The target is PqqD, the peptide chaperone of pyrroloquinoline quinone biosynthesis, from Pseudomonadota.

Target sequence: MKNTSVTLHSVPRLKPHMRLRLDKVRNVWSIQAPEKMFVLDAPSHAIASRCTGETTVERIVEELHSIFSGADRDTIAEDVISQLQDFVDKGVVEI

Starting nanobody, numbered sequentially along the chain: QVQLVESGGGLVQPGRSLRLSCAASGYTIKHKYSAWYRQAPGKQRELVASIAPFGYIEYADSVKGRFTISRDNGKNTVYLQMNSLKPEDTAVYYCNVGLFGYWGQGTQVTVSS

Modelled complex:
Amino acid sequence: MKNTSVTLHSVPRLKPHMRLRLDKVRNVWSIQAPEKMFVLDAPSHAIASRCTGETTVERIVEELHSIFSGADRDTIAEDVISQLQDFVDKGVVEI
Amino acid sequence: QVQLVESGGGLVQPGRSLRLSCAASGYTIKHKYSAWYRQAPGKQRELVASIAPFGYIEYADSVKGRFTISRDNGKNTVYLQMNSLKPEDTAVYYCNVGLFGYWGQGTQVTVSS
């Protein structure tokens, strides 16, 4: 079976029971699942934190492009879609 | 099934260079987190270099200016160019890709006279 493909029109949302958690001592974000934890790099955290069910992927790309101004928009769009697809395939995000 | 194969390790003299490769199969590394870690005998595994989405790159302070992480998406391979090697760089080097814990078996780098 194929998973649902992420597009610019998708509206991603963290699945229930997935929590963003900050380790304040190490200043490191993670996604806390019921039985596991996924440490996030800064770009991946910026993506995950915008998975609220209220924002399209296209809007997420626009916001992240303004924040990560050293990368061009097409690179950011490809990277966002690719990371979100991995989150969807792993059951972390729904669309 | 995800497989990561590291190569390029070996025994070299101080001041020389090595290039490590990590070829991935069963997982596409394009646009995703990739990292090199190392572990010396009796020490904890430490991050050496990472490349994340949007071209975000980090290095351990001990390797800045000497090591360069890169990737070739066409070959689905991440690299670590290690220049000006020091005895303190002696370790097993591990490839790590994705946020979900895919690791290679490791490749030994030994820097010794």

All structures and changes in binding here come from computation, not experiment.

How would Tyr33Ala/Phe100Leu/Tyr102Leu change the binder's predicted engagement with the target?

Result: It weakens engagement greatly, leaving no reliable pose. In the starting binder, CDR1's Tyr33 rests against target Asp41. In CDR3, Phe100 lies among target Phe38, Asp86, Phe87, Lys90 and Val92, and Tyr102 hydrogen-bonds to Lys90. Losing three aromatic rings probably costs contact surface, but their shares cannot be separated.

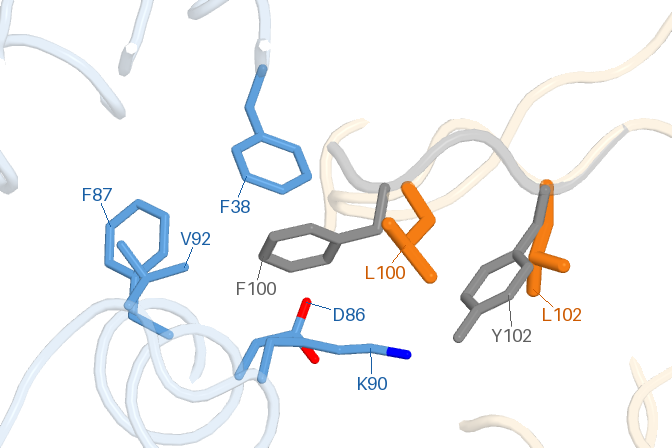
Phe100Leu/Tyr102Leu laid onto the earlier pose near target Phe38, Phe87 and Lys90, with old side chains gray, new ones orange and target residues blue. Only one of the repeated predictions is pictured each time, with dashes for its possible hydrogen bonds; a bond that most other predictions lack is treated as absent in the text.

What is the predicted effect of Ser34Leu on binding?

Result: Decline. Neither side chain at this CDR1 position touches the target steadily. Binder Tyr56 loses contact with target Ala42, but that explains little.

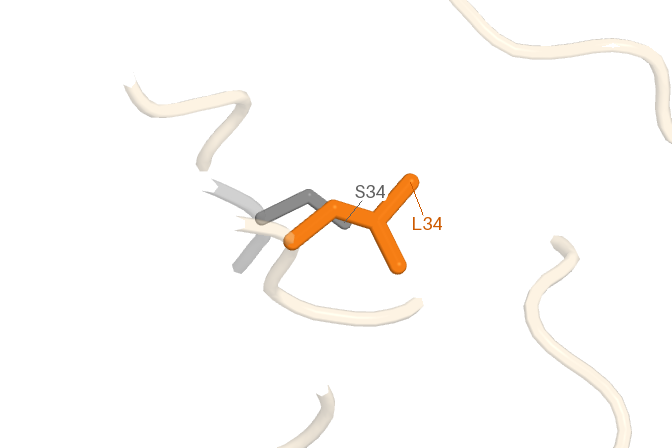
Ser34Leu, with no target residue near enough to draw.

Would Pro53Phe/Phe54Ile/Phe100Glu hurt the binder's predicted grip?

Result: Yes, badly, and the pose becomes uncertain. In CDR2, Pro53 meets target Pro43 and Asp79, while Phe54 fills a largely hydrophobic pocket formed by target Pro43, Ile47, Leu64, Phe68, Ile76, Asp79 and Val80. Isoleucine may fill it poorly, and Glu100 would bring negative charge toward target Asp86.

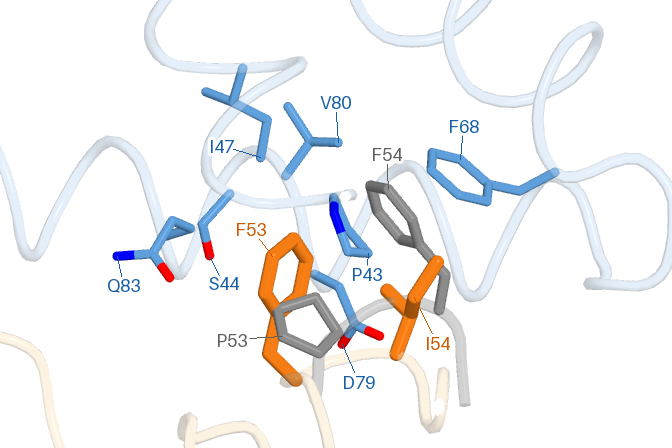
Pro53Phe/Phe54Ile near target Pro43, Ile47, Phe68 and Val80.

How would His31Asn alter predicted engagement?

Result: It weakens sharply, with no dependable pose. His31, in CDR1, lies against target Glu78, Asp79 and Ser82 and hydrogen-bonds to Asp79. Its ring may suit this acidic helix surface better than a small amide.

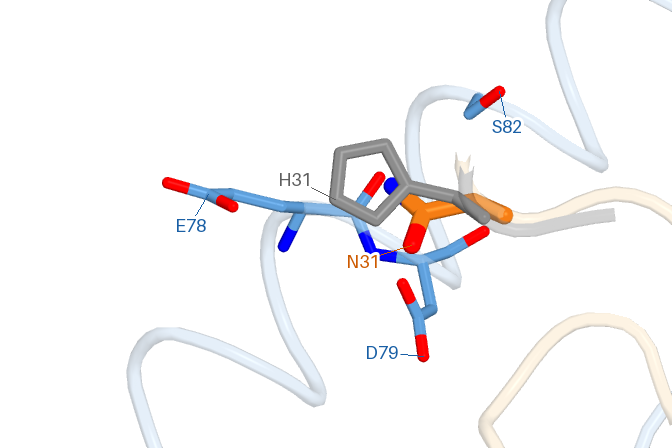
His31Asn laid onto the earlier pose beside target Glu78, Asp79 and Ser82.

What verdict describes the predicted binding consequence of Pro53Leu/Leu99Asn?

Result: Improvement. Leu53 keeps proline's contact with target Pro43 and reaches Gln83 in place of Asp79. In CDR3, Asn99 trades leucine's contact with target Phe87 for hydrogen bonds to Gln83 and the Val39 backbone, including one between main chains. Binder Tyr56 shifts from target Ala42 and Pro43 to Phe68, and Phe100 loses target Val92. Either mutation could supply the gain, and both enter the working design.

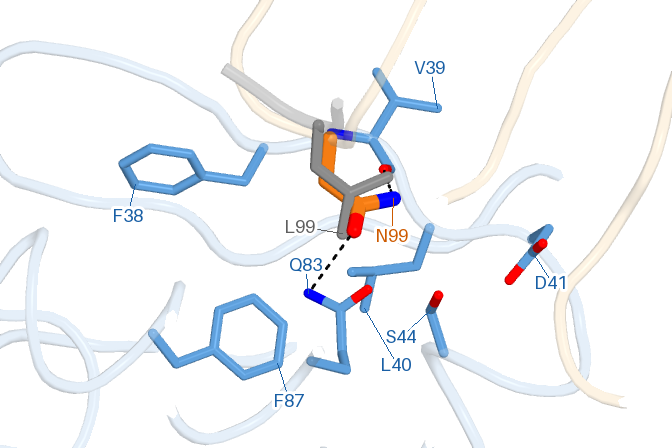
Leu99Asn near target Val39, Gln83 and Phe87.

Is Phe54His/Asn99Asp/Tyr102Phe predicted to hurt the binder's grip?

Result: Yes, severely, and no trustworthy pose emerges. His54 offers a polar ring to the hydrophobic pocket, Asp99 lacks asparagine's side-chain hydrogen-bond donor, and Phe102 lacks the hydroxyl available to target Lys90. Any of these could contribute.

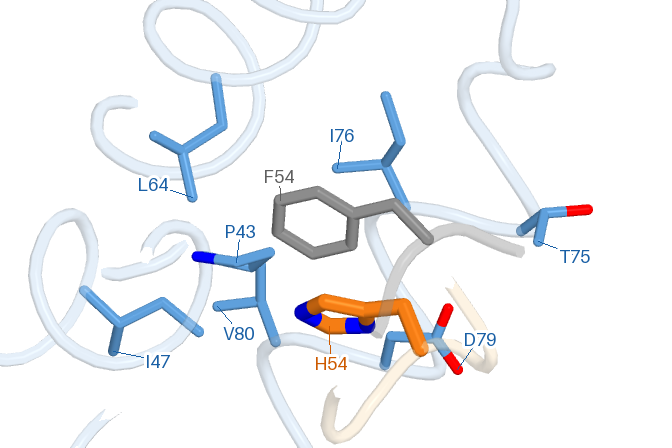
Phe54His beside target Ile47, Leu64, Ile76 and Val80.

How would Tyr33Arg change predicted engagement?

Result: It leaves engagement about the same. Arginine keeps tyrosine's contact with target Asp41 and adds a salt bridge, whose benefit may be offset by the cost of shedding water. The working design keeps Tyr33.

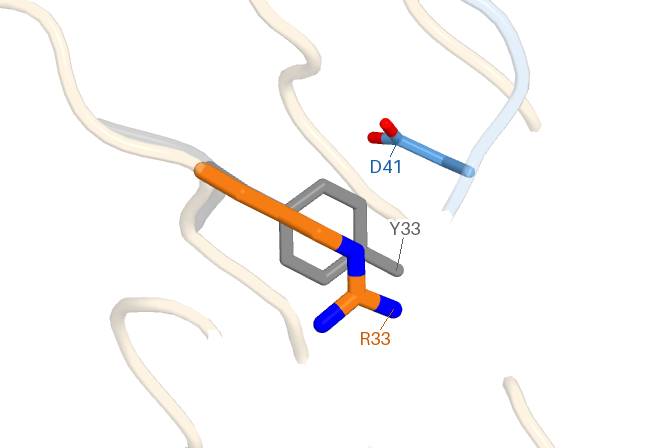
Tyr33Arg beside target Asp41.

In brief, what is His31Asn/Asn99Leu/Phe100Tyr predicted to do to binding?

Result: Steep decline. Asn31 touches only target Asp79. Leu99 swaps hydrogen bonds for contact with target Leu40, Gln83 and Phe87, and Tyr100 keeps Phe38 and Lys90 but loses Asp86 and Phe87. Binder Tyr27 and Lys32 also lose hydrogen bonds, so the damage appears widespread.

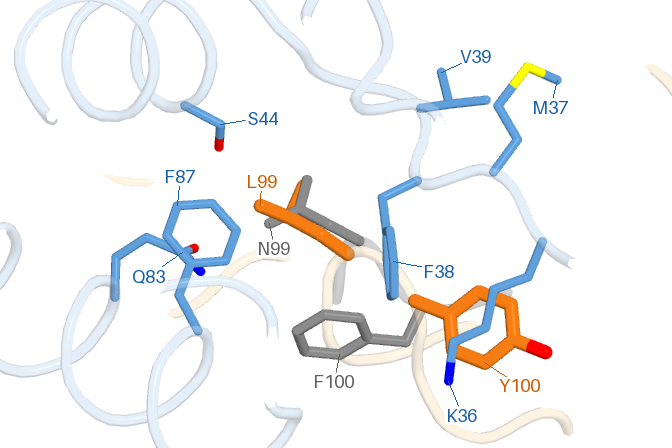
Asn99Leu/Phe100Tyr near target Phe38, Val39, Gln83 and Phe87.

Would Leu53Val hurt the predicted hold on the target?

Result: Yes, greatly. Valine touches target Pro43 and Asp79 and gains a backbone hydrogen bond to Asp41, but no longer reaches Gln83. Binder Lys32 also loses its bond to target Ser82. Leucine's extra length seems to matter.

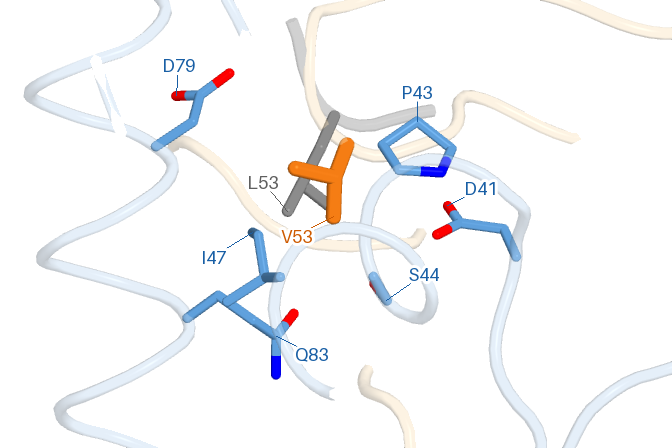
Leu53Val among target Asp41, Pro43, Asp79 and Gln83.

How would His31Asn alone change the working design's predicted engagement?

Result: It weakens engagement greatly. Yet asparagine retains histidine's contacts with target Glu78, Asp79 and Ser82, hydrogen bond included, so the contacts do not explain the drop. Histidine's broader surface or capacity for positive charge might.

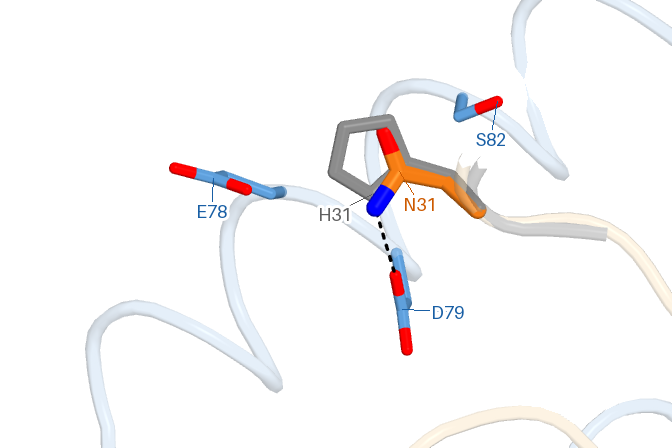
His31Asn against target Glu78, Asp79 and Ser82.

Which word sums up the predicted effect of Lys32Gly?

Result: Decline. This CDR1 lysine forms a salt bridge with target Asp86 and a hydrogen bond with Ser82, and glycine makes neither. Binder Tyr27 and Asn99 lose hydrogen bonds too, suggesting that lysine helps seat its neighbours.

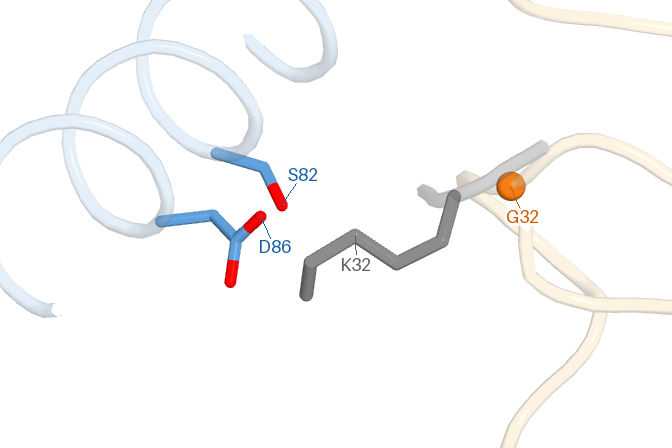
Lys32Gly near target Ser82 and Asp86.

Would Tyr33Glu/Asn99Asp/Phe100His hurt the predicted grip?

Result: Yes, heavily, and the binder shifts position. Glu33 sits near the like-charged target Asp41, Asp99 and His100 make no lasting contact, and binder Lys32 ends up near target Lys90. Charge repulsion and the lost CDR3 contacts plausibly both contribute.

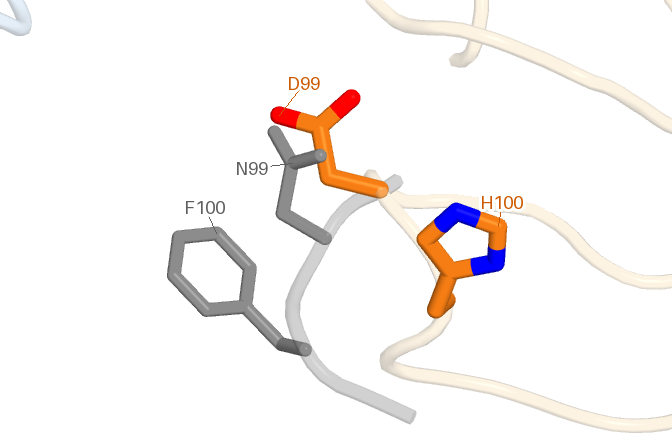
Asn99Asp/Phe100His with the old binder laid onto the new pose and no target residue close enough to draw.

How would Tyr27Asn affect predicted engagement?

Result: It weakens engagement. Tyr27, in CDR1, hydrogen-bonds to target Asp86, which asparagine is probably too short to reach. Binder Lys32 also loses contacts with target Ser82 and Asp86, and small gains in CDR3 evidently do not compensate.

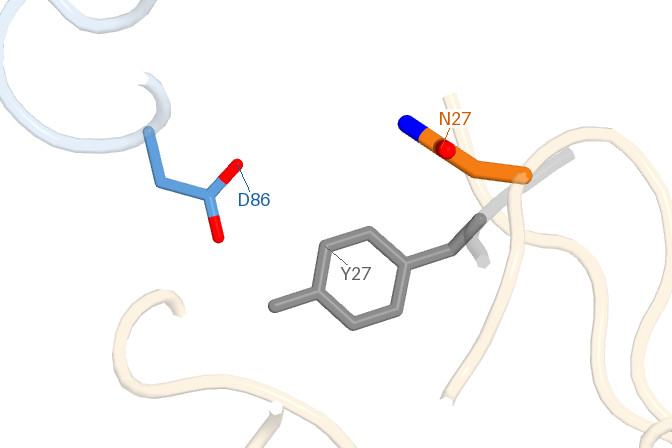
Tyr27Asn near target Asp86.

What is predicted for binding with Lys30Arg/Tyr33Arg/Tyr56Ile?

Result: Improvement. In CDR1, Arg30 only grazes target Ser82, as lysine does, and Arg33 forms a salt bridge with Asp41. In CDR2, Ile56 keeps tyrosine's contact with target Phe68 and adds Pro43. Since Tyr33Arg alone changes little, this hydrophobic packing is a plausible source of the gain, though not an isolated one. All three join the working design.

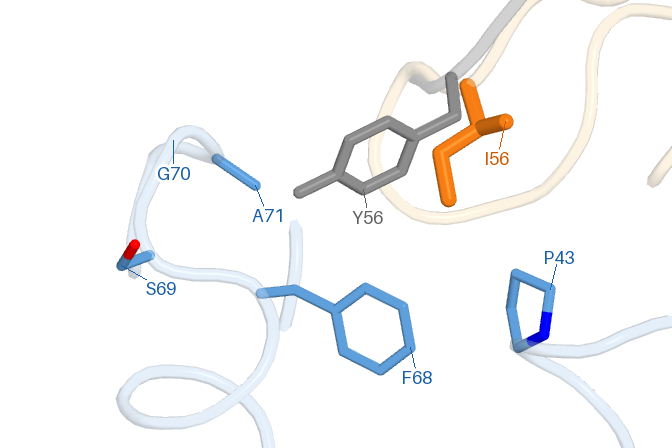
Tyr56Ile near target Pro43 and Phe68.

Is Leu53Pro expected to hurt the binder's grip?

Result: Yes, greatly. Leucine here touches target Pro43, Asp79 and Gln83, while proline keeps only the first two. This single reversal shows that the predictions favor leucine in its own right, perhaps because it reaches Gln83, though proline also constrains the loop.

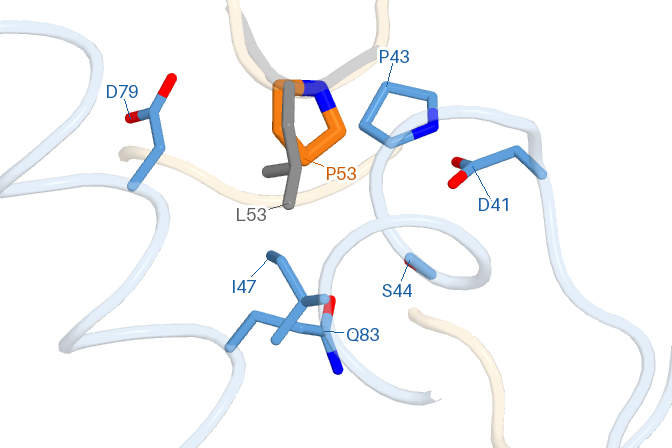
Leu53Pro among target Pro43, Asp79 and Gln83.

How would Leu53Gln/Tyr102Val change predicted engagement?

Result: It weakens drastically, and the pose cannot be trusted. Glutamine has the length but brings a polar amide toward target Pro43, and valine cannot replace tyrosine's hydrogen bond to target Lys90. Either could be responsible.

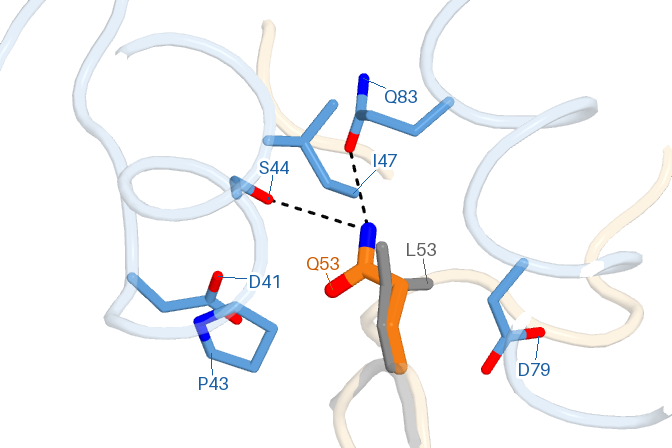
Leu53Gln near target Pro43, Asp79 and Gln83.

What verdict captures the predicted effect of Ala52Leu?

Result: Improvement. Alanine at this CDR2 position touches only target Pro43, whereas leucine also lies against Asp41, probably covering more of the surface where the target's loop enters a helix. Leu52 becomes part of the working design.

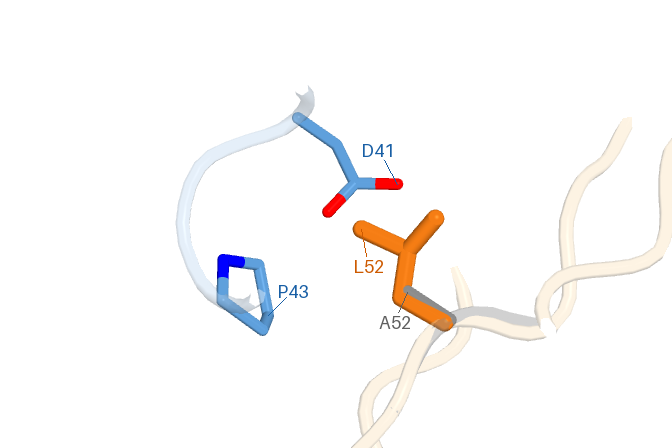
Ala52Leu beside target Asp41 and Pro43.

Would Leu53Pro/Ile56Arg hurt the predicted hold?

Result: Yes, severely. Pro53 again loses target Gln83, while Arg56 keeps isoleucine's contact with target Phe68 and also touches Pro43. Proline alone is already costly, so arginine's effect is unclear.

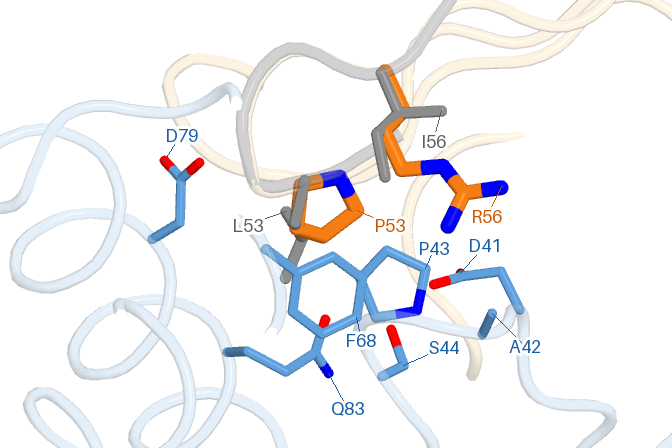
Leu53Pro/Ile56Arg near target Pro43, Phe68 and Gln83.

How would Arg33Tyr/Leu53Pro/Gly101Gln change predicted engagement?

Result: It weakens engagement greatly. Tyr33 touches target Asp41 without a salt bridge, and Pro53 gains Asp41 but misses Gln83. In CDR3, Gln101 hydrogen-bonds to target Lys90 where glycine makes no steady contact. Binder Asn99 gains a hydrogen bond, but Tyr27 and Lys32 each lose one. Proline is the likeliest cause, given its effect alone.

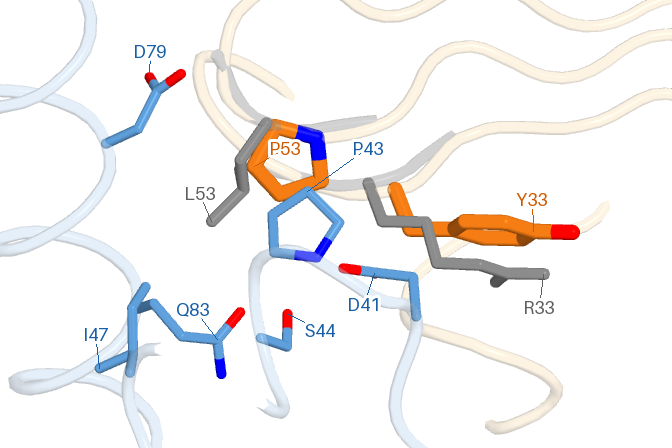
Arg33Tyr/Leu53Pro near target Asp41, Pro43 and Gln83.

The best design overall carries Lys30Arg/Tyr33Arg/Ala52Leu/Pro53Leu/Tyr56Ile/Leu99Asn. It is predicted to bind far better than the starting nanobody, with a confidently modelled interface.

Final sequence: QVQLVESGGGLVQPGRSLRLSCAASGYTIRHKRSAWYRQAPGKQRELVASILLFGIIEYADSVKGRFTISRDNGKNTVYLQMNSLKPEDTAVYYCNVGNFGYWGQGTQVTVSS

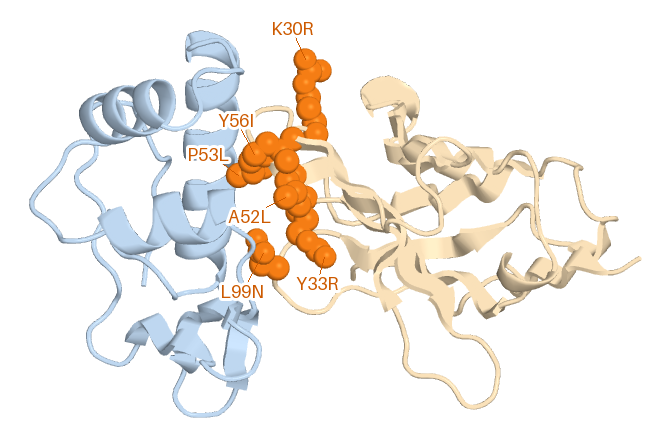
The final complex, target pale blue and binder pale orange, with side chains that differ from the start as orange spheres.

What, then, does this target want from a binder?

The predictions favor a hydrophobic CDR2: Leu52 against target Asp41 and Pro43, Leu53 reaching Gln83, Phe54 in the pocket between helices, and Ile56 against Phe68. The two leucines have support from single mutations, while the case for Phe54 and Ile56 rests on contacts and combined changes.

Along the target's acidic helix, they favor CDR1 side chains that donate hydrogen bonds or carry positive charge: His31 at Asp79, and Tyr27 and Lys32 at Asp86. Opposite target Asp41, binder position 33 accepts tyrosine or arginine about equally. In CDR3, the favored set is Asn99 bonding to target Val39 and Gln83, Phe100 against Phe38 and Phe87, and Tyr102 bonding to Lys90, although none of these is changed alone.

The predictions argue against shortening binder residues 27, 31, 32 or 53, and against leucine at 34. Every design that adds an acidic residue at 33, 99 or 100, or replaces Phe54, Phe100 or Tyr102, also fares far worse, always alongside other mutations. An added salt bridge or hydrogen bond is no guarantee of better predicted binding.